Biochemist: The target is the glycine cleavage system H protein from an unclassified Lentisphaerota bacterium: MAKYYLKTHEWAKIEGDEATIGISAYAAKELGDITYVELPKEGADVIVGDPIGVVESVKAASDVYSPLSGTVTAVNRNLDDDPGIVSNSPEEKGWICKLENIDLDELEDLLTEEDYQKFLKTL

The starting nanobody, numbered sequentially rather than by an antibody scheme, is: QVQLQESGGGLVQAGGSLRLSCAASGRTDSLYFMGWFRKAPGKEREFVAAINLIPGYTYYADSVKGRFAFSRDNAKNTVYLQMNSLKPEDTAVYYCVATDHFFISYSNEEDYQYWGQGTQVTVSS

Folding the sequences together gives this model.
Amino acid sequence: MAKYYLKTHEWAKIEGDEATIGISAYAAKELGDITYVELPKEGADVIVGDPIGVVESVKAASDVYSPLSGTVTAVNRNLDDDPGIVSNSPEEKGWICKLENIDLDELEDLLTEEDYQKFLKTL
Amino acid sequence: QVQLQESGGGLVQAGGSLRLSCAASGRTDSLYFMGWFRKAPGKEREFVAAINLIPGYTYYADSVKGRFAFSRDNAKNTVYLQMNSLKPEDTAVYYCVATDHFFISYSNEEDYQYWGQGTQVTVSS
Repeated sequence: MAKYYLKTHEWAKIEGDEATIGISAYAAKELGDITYVELPKEGADVIVGDPIGVVESVKAASDVYSPLSGTVTAVNRNLDDDPGIVSNSPEEKGWICKLENIDLDELEDLLTEEDYQKFLKTL
Repeated sequence: QVQLQESGGGLVQAGGSLRLSCAASGRTDSLYFMGWFRKAPGKEREFVAAINLIPGYTYYADSVKGRFAFSRDNAKNTVYLQMNSLKPEDTAVYYCVATDHFFISYSNEEDYQYWGQGTQVTVSS
């Protein structure tokens, strides 16, 4: 089980050919209190780098870009009623969606957690 | 920081095409978004197009979708706006914009901190 990041601050947690997707703790902190999450549709095929959702706070709205290509098989419906979960537990309970049929070759373009932490220091 | 230099504006007949260029210099590796806004006489400045430079995903105002195409050349730190099927309503000064902030509204001009001087596009009927 490995976790990877985009410079746009999404994470992907990989288990076999399934990925769980969310936004990083850094992103959640920078956005502040999350007030709305637009979830992707279950069954949608997504391409790496495309927007798959939106996170909104009182300060901003930001697209959530997919770290990987795949098929959306689950979305976190708890966020419909309590988007604050993303603010309070961004890297665990605040997951946004799950993908299956992912392309593992695309992991080469993602950051490991260590490289993501180095990247954050440049900001 | 970042300096932006537009080029490619000019006079063109309705139905014609132009390609705008915006060359970025300075701390360009810190940029998250680049885009274009335009100001027509007697109108508010309005969003035209933007690109998130990380995934390369592009966004367009409804009035230009299907006619304008945003692209980039990373080797030259340059973005392009291909403008096809031009209409007199597209007449404006076009401004290249950029920001090193990720959490923005890409269509909100106040979220862009770097602005070019503008290039005039005139579409004759």

How does it sit?

Structural biologist: The structures are computed, and every effect comes from comparing predicted interfaces, not from measurement. In CDR1, the binder's Tyr32 hydrogen-bonds to target His9 and the backbone of Lys7. In CDR2, Asn52 and Tyr59 hydrogen-bond to target Tyr65, with Tyr59 also bonding to Asp63. Binder Ile54 lies against target Lys7 and Thr8, Pro55 against Gly49 and Tyr65, and Tyr57 against Pro51. In CDR3, Phe102 covers target Thr8 and His9, while Phe103 meets His9 and the helical residues Ala27, Glu30 and Leu31.

Biochemist: What happens to the nanobody with p.Pro55Gly/p.Phe103Leu?

Structural biologist: Predicted binding is weaker, so the start remains the incumbent. No reliable pose emerges. Glycine removes the ring that rests on target Gly49 and Tyr65 and may loosen CDR2, while leucine offers the helix less surface. Either could be responsible.

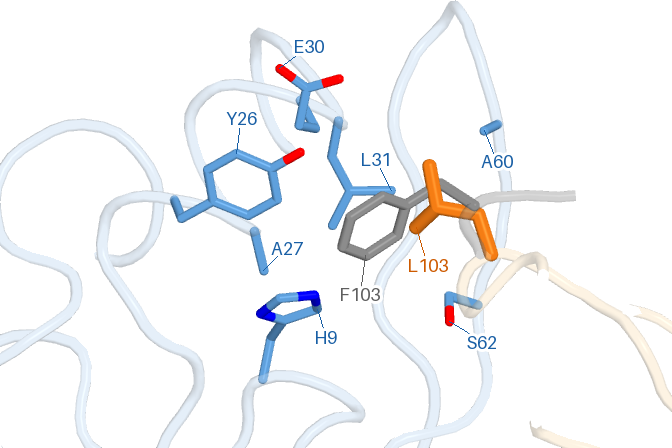
Close-up of p.Phe103Leu near target His9, Ala27, Glu30 and Leu31, with the old side chain gray, the new one orange and target residues blue. In every panel, a dashed line is a polar contact in that particular model; the text counts only contacts that most of the models share.

Biochemist: And p.Tyr59Pro, in CDR2?

Structural biologist: Computed binding goes down, and the nanobody's placement becomes uncertain. Proline cannot reproduce the tyrosine's hydrogen bonds to target Asp63 and Tyr65, and it may also distort the backbone.

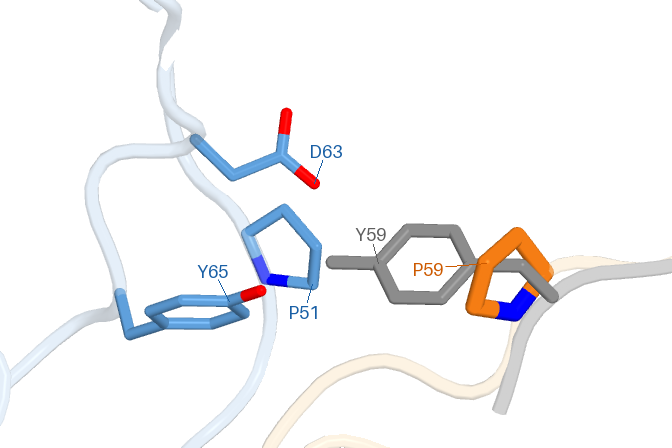
The p.Tyr59Pro variant laid onto the earlier pose, beside target Pro51, Asp63 and Tyr65.

Biochemist: How does p.Phe33Tyr/p.Pro55Val fare?

Structural biologist: The modelled interface improves, making this the incumbent. Binder Phe33 only grazes target Tyr65, whereas tyrosine, with its added hydroxyl, hydrogen-bonds to it. Val55 keeps proline's contacts with target Gly49 and Tyr65. The new bond is a plausible cause, but the mutations arrive together.

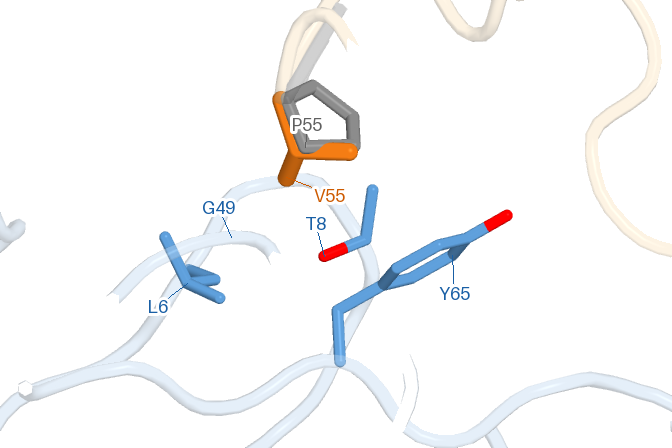
The p.Pro55Val site, with target Leu6, Thr8, Gly49 and Tyr65.

Biochemist: What about p.Asn52Gln/p.Tyr57His, both in CDR2?

Structural biologist: Predicted binding is essentially unchanged, and the incumbent stays. The longer Gln52 still touches target Tyr65 but loses asparagine's hydrogen bond, and binder Tyr33 loses its bond there too. Tyr57 in the incumbent touches target Asp50 and Pro51; the smaller histidine keeps only Pro51. The contacts don't explain why these losses cost nothing overall.

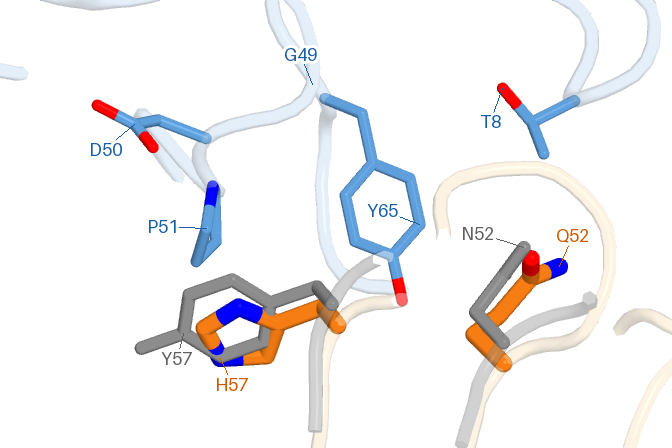
Mutations p.Asn52Gln/p.Tyr57His among target Asp50, Pro51 and Tyr65.

Biochemist: Suppose the step is p.Tyr57His/p.Phe102Trp.

Structural biologist: That is predicted to boost binding, and both mutations are kept. His57 again touches just target Pro51. Binder Phe102 lies against target Thr8, His9 and Tyr65; tryptophan keeps His9 and extends to Ala27, Glu30 and Leu31. Binder Phe103 trades target Ala27 for Ala60, and Tyr32 gains contact with Thr8. The larger ring may suit the helix face, though this step doesn't isolate it.

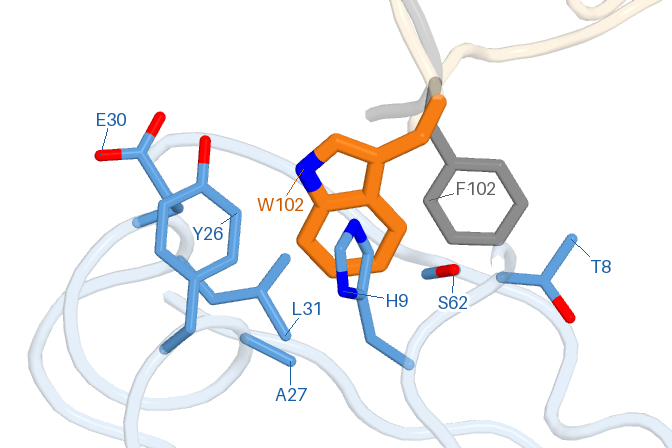
The p.Phe102Trp site, with target His9, Ala27, Glu30 and Leu31.

Biochemist: What does p.Ile104Pro do in CDR3?

Structural biologist: The modelled interface deteriorates. Isoleucine merely brushes target Ala61, while proline nestles against Leu31, Ala60 and Ser62. However, binder Tyr32 loses its hydrogen bond to the target's Lys7 backbone. Perhaps the stiffer loop shifts the whole nanobody, gaining local contact at the expense of an anchor.

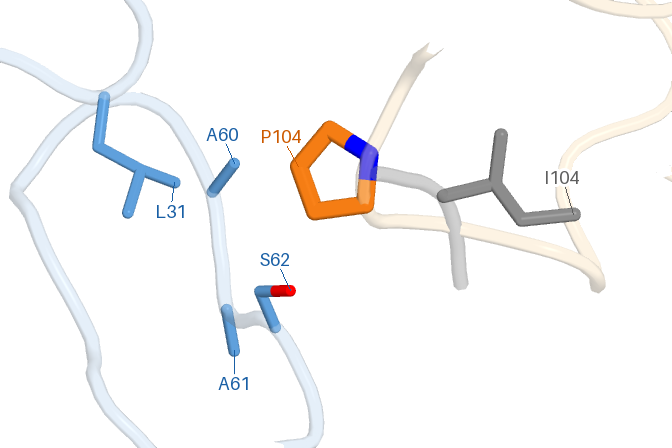
A view of p.Ile104Pro beside target Leu31, Ala60, Ala61 and Ser62.

Biochemist: And p.Trp102Phe/p.Asp111Glu, both in CDR3?

Structural biologist: Computed binding goes down sharply, with no dependable pose. Binder Asp111 has no consistent target contact, so suspicion falls on losing the tryptophan that spans target His9 and the helix. Still, earlier designs dock with phenylalanine there, and Glu111 could disturb the loop indirectly.

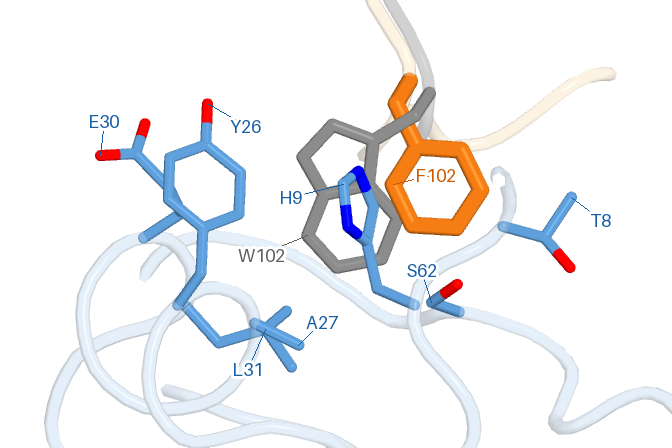
Close-up of p.Trp102Phe, with target His9, Ala27, Glu30 and Leu31.

Biochemist: What comes of p.Tyr32Trp/p.Asn52Glu?

Structural biologist: This is expected to be a much weaker binder, and its position is unresolved. Tryptophan lacks the hydroxyl that presumably links binder Tyr32 to the target's Lys7 backbone. Glutamate replaces the small neutral amide at target Tyr65 with a longer, charged group. I can't divide the blame.

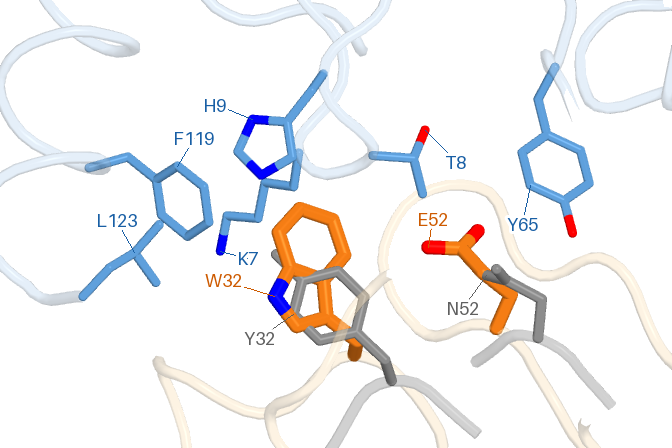
Mutations p.Tyr32Trp/p.Asn52Glu near target Lys7, Thr8, His9 and Tyr65.

Biochemist: And smaller residues at those positions, p.Tyr32Val/p.Asn52Ser?

Structural biologist: Predicted binding is again far weaker, without a trustworthy pose. Valine probably cannot reach target Lys7 and Thr8, and serine may fall short of Tyr65. Together, these steps suggest that at least one position needs a particular length and polarity.

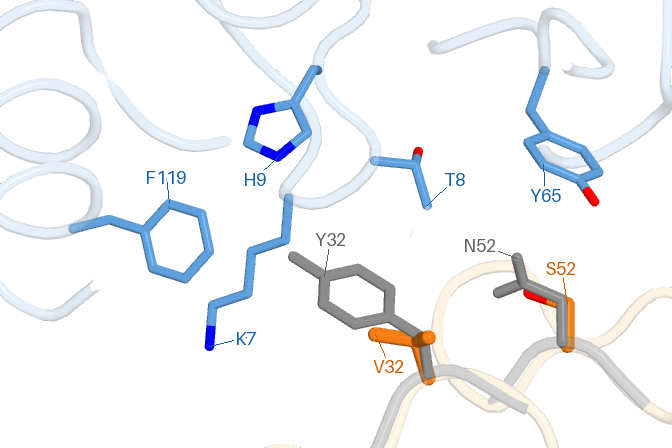
The p.Tyr32Val/p.Asn52Ser variant overlaid on the earlier pose, with target Lys7, Thr8 and Tyr65.

Biochemist: How about p.Phe103Leu on its own?

Structural biologist: Computed binding goes up, giving a new incumbent. Leucine keeps phenylalanine's contacts with target Glu30, Leu31 and Ala60 and adds Ser62. Binder Ile54 gains target Lys7, while Trp102 lets go of Leu31. A branched aliphatic chain seems to fit between helix and strand better than a flat ring. The earlier setback with this mutation may therefore reflect Gly55, or the different background, which lacks Trp102.

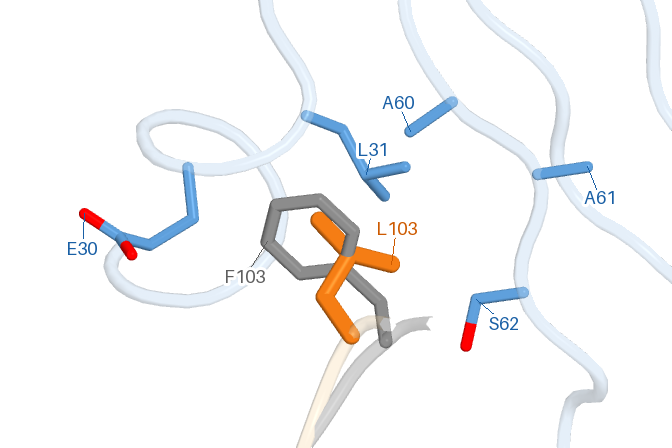
Close-up of p.Phe103Leu among target Glu30, Leu31, Ala60 and Ser62.

Biochemist: What follows from p.Val55Lys/p.Tyr59His?

Structural biologist: The pair is predicted to diminish binding greatly, and the docking becomes unreliable. Lysine puts a long, charged chain where valine sits against target Gly49 and Tyr65. Histidine is probably too short for tyrosine's bonds to target Asp63 and Tyr65. Both may contribute.

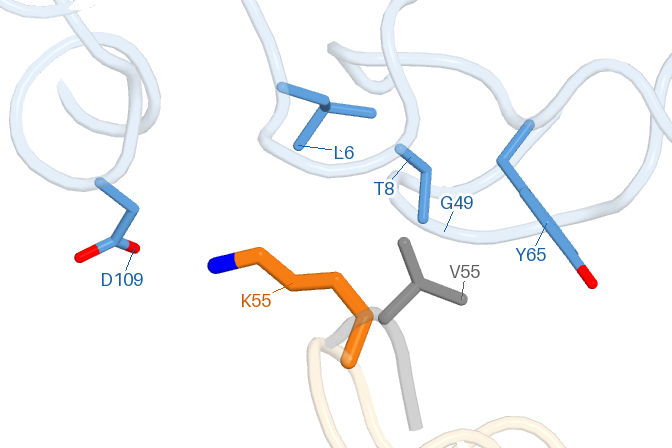
The p.Val55Lys variant placed on the earlier pose, near target Leu6, Gly49 and Tyr65.

Biochemist: And p.Val55Ile alone?

Structural biologist: The modelled interface deteriorates markedly. Isoleucine keeps target Gly49 and Tyr65 and adds Leu6, but binder Tyr32 no longer lies against target Lys7 and Thr8, and Ile54 loses Lys7. The extra carbon apparently props the nanobody away from that loop, suggesting room for proline or valine but little more.

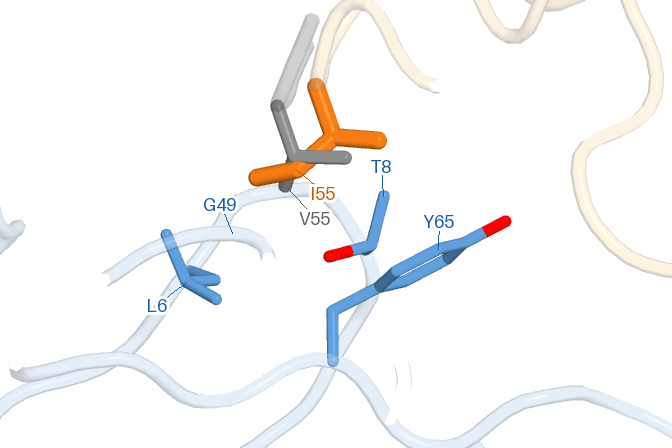
A view of p.Val55Ile against target Leu6, Thr8, Gly49 and Tyr65.

Biochemist: What about p.Tyr33Glu/p.Asn52Lys?

Structural biologist: Predicted binding is much weaker, and no convincing arrangement appears. Both original residues hydrogen-bond to target Tyr65. Burying charged groups around that ring would probably cost more in lost hydration than they repay, though neither mutation is isolated.

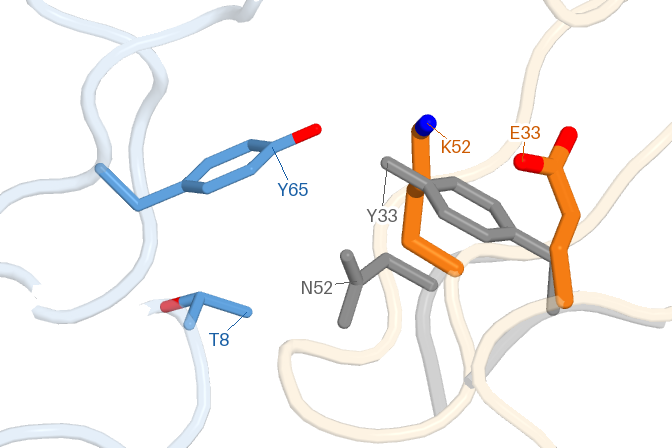
Mutations p.Tyr33Glu/p.Asn52Lys beside target Thr8 and Tyr65.

Biochemist: How does p.Tyr32Ile do in CDR1?

Structural biologist: It is expected to be a weaker binder. Tyrosine bonds to the target's Lys7 backbone and rests on Lys7 and Thr8, while isoleucine makes no lasting contact. This single mutation suggests that hydrophobicity cannot replace tyrosine's reach and hydroxyl, consistent with the tryptophan and valine variants.

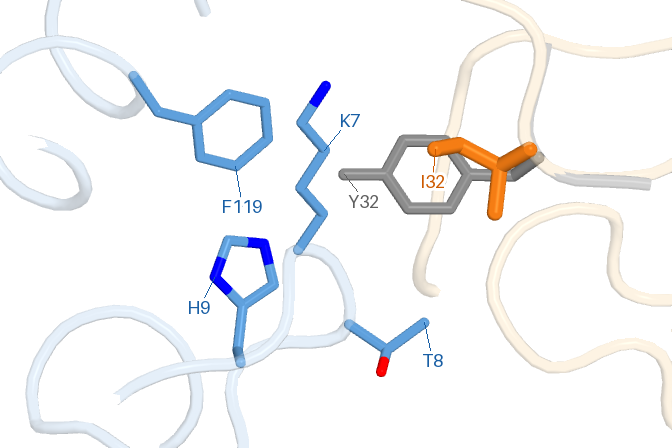
The p.Tyr32Ile site, with target Lys7, Thr8 and His9.

Biochemist: And p.Tyr59Asn/p.Leu103Tyr?

Structural biologist: Computed binding goes down. The short Asn59 loses tyrosine's bonds to target Asp63 and Tyr65, and binder Asn52 loses its Tyr65 bond too. Tyr103 keeps target Leu31, Ala60 and Ser62 but not Glu30. Elsewhere, binder Tyr106 bonds to target Asp63, His57 touches Tyr65 and Trp102 regains Leu31, yet these gains apparently don't compensate.

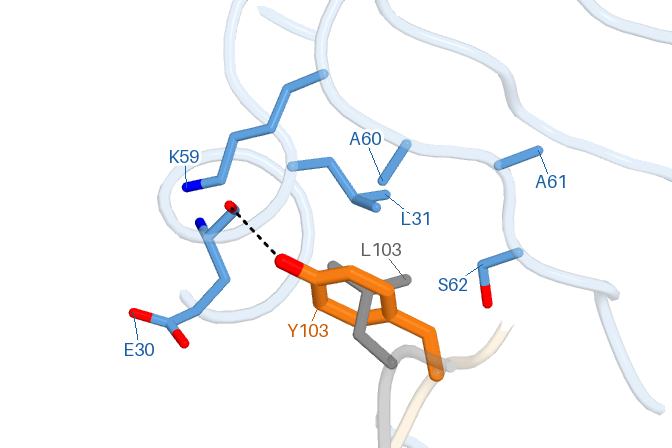
Close-up of p.Leu103Tyr, with target Glu30, Leu31, Ala60 and Ser62.

Biochemist: Which design comes out best overall?

Structural biologist: The one carrying p.Phe33Tyr/p.Pro55Val/p.Tyr57His/p.Phe102Trp/p.Phe103Leu. Its predicted binding is far stronger than the start's, although confidence in its interface is only moderate. Its sequence is: QVQLQESGGGLVQAGGSLRLSCAASGRTDSLYYMGWFRKAPGKEREFVAAINLIVGHTYYADSVKGRFAFSRDNAKNTVYLQMNSLKPEDTAVYYCVATDHWLISYSNEEDYQYWGQGTQVTVSS

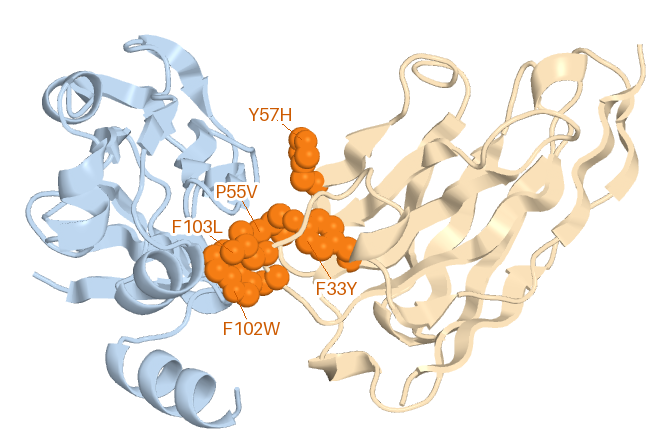
The whole final complex, target pale blue and binder pale orange, with side chains that differ from the start as orange spheres.

Biochemist: So what does this target want from a binder?

Structural biologist: The predictions favor neutral hydrogen-bonding partners around target Tyr65: binder Tyr33, Asn52 and Tyr59, the last also reaching Asp63. At the target's Lys7 and Thr8 loop, they favor Tyr32 with its backbone bond, supported by Ile54. Binder position 55 suits a compact nonpolar residue such as valine, while 57 accepts histidine or tyrosine against target Pro51. In CDR3, they favor a broad aromatic at 102, tryptophan, across target His9 and the helix, with leucine at 103 between helix and strand.

They disfavor proline at binder positions 59 and 104, extra bulk at 55 and replacing Tyr32. Charged residues around target Tyr65 also look unfavorable, though they appear only in paired mutations. An added contact seems a poor bargain when it loosens the hold on the target's Lys7 loop.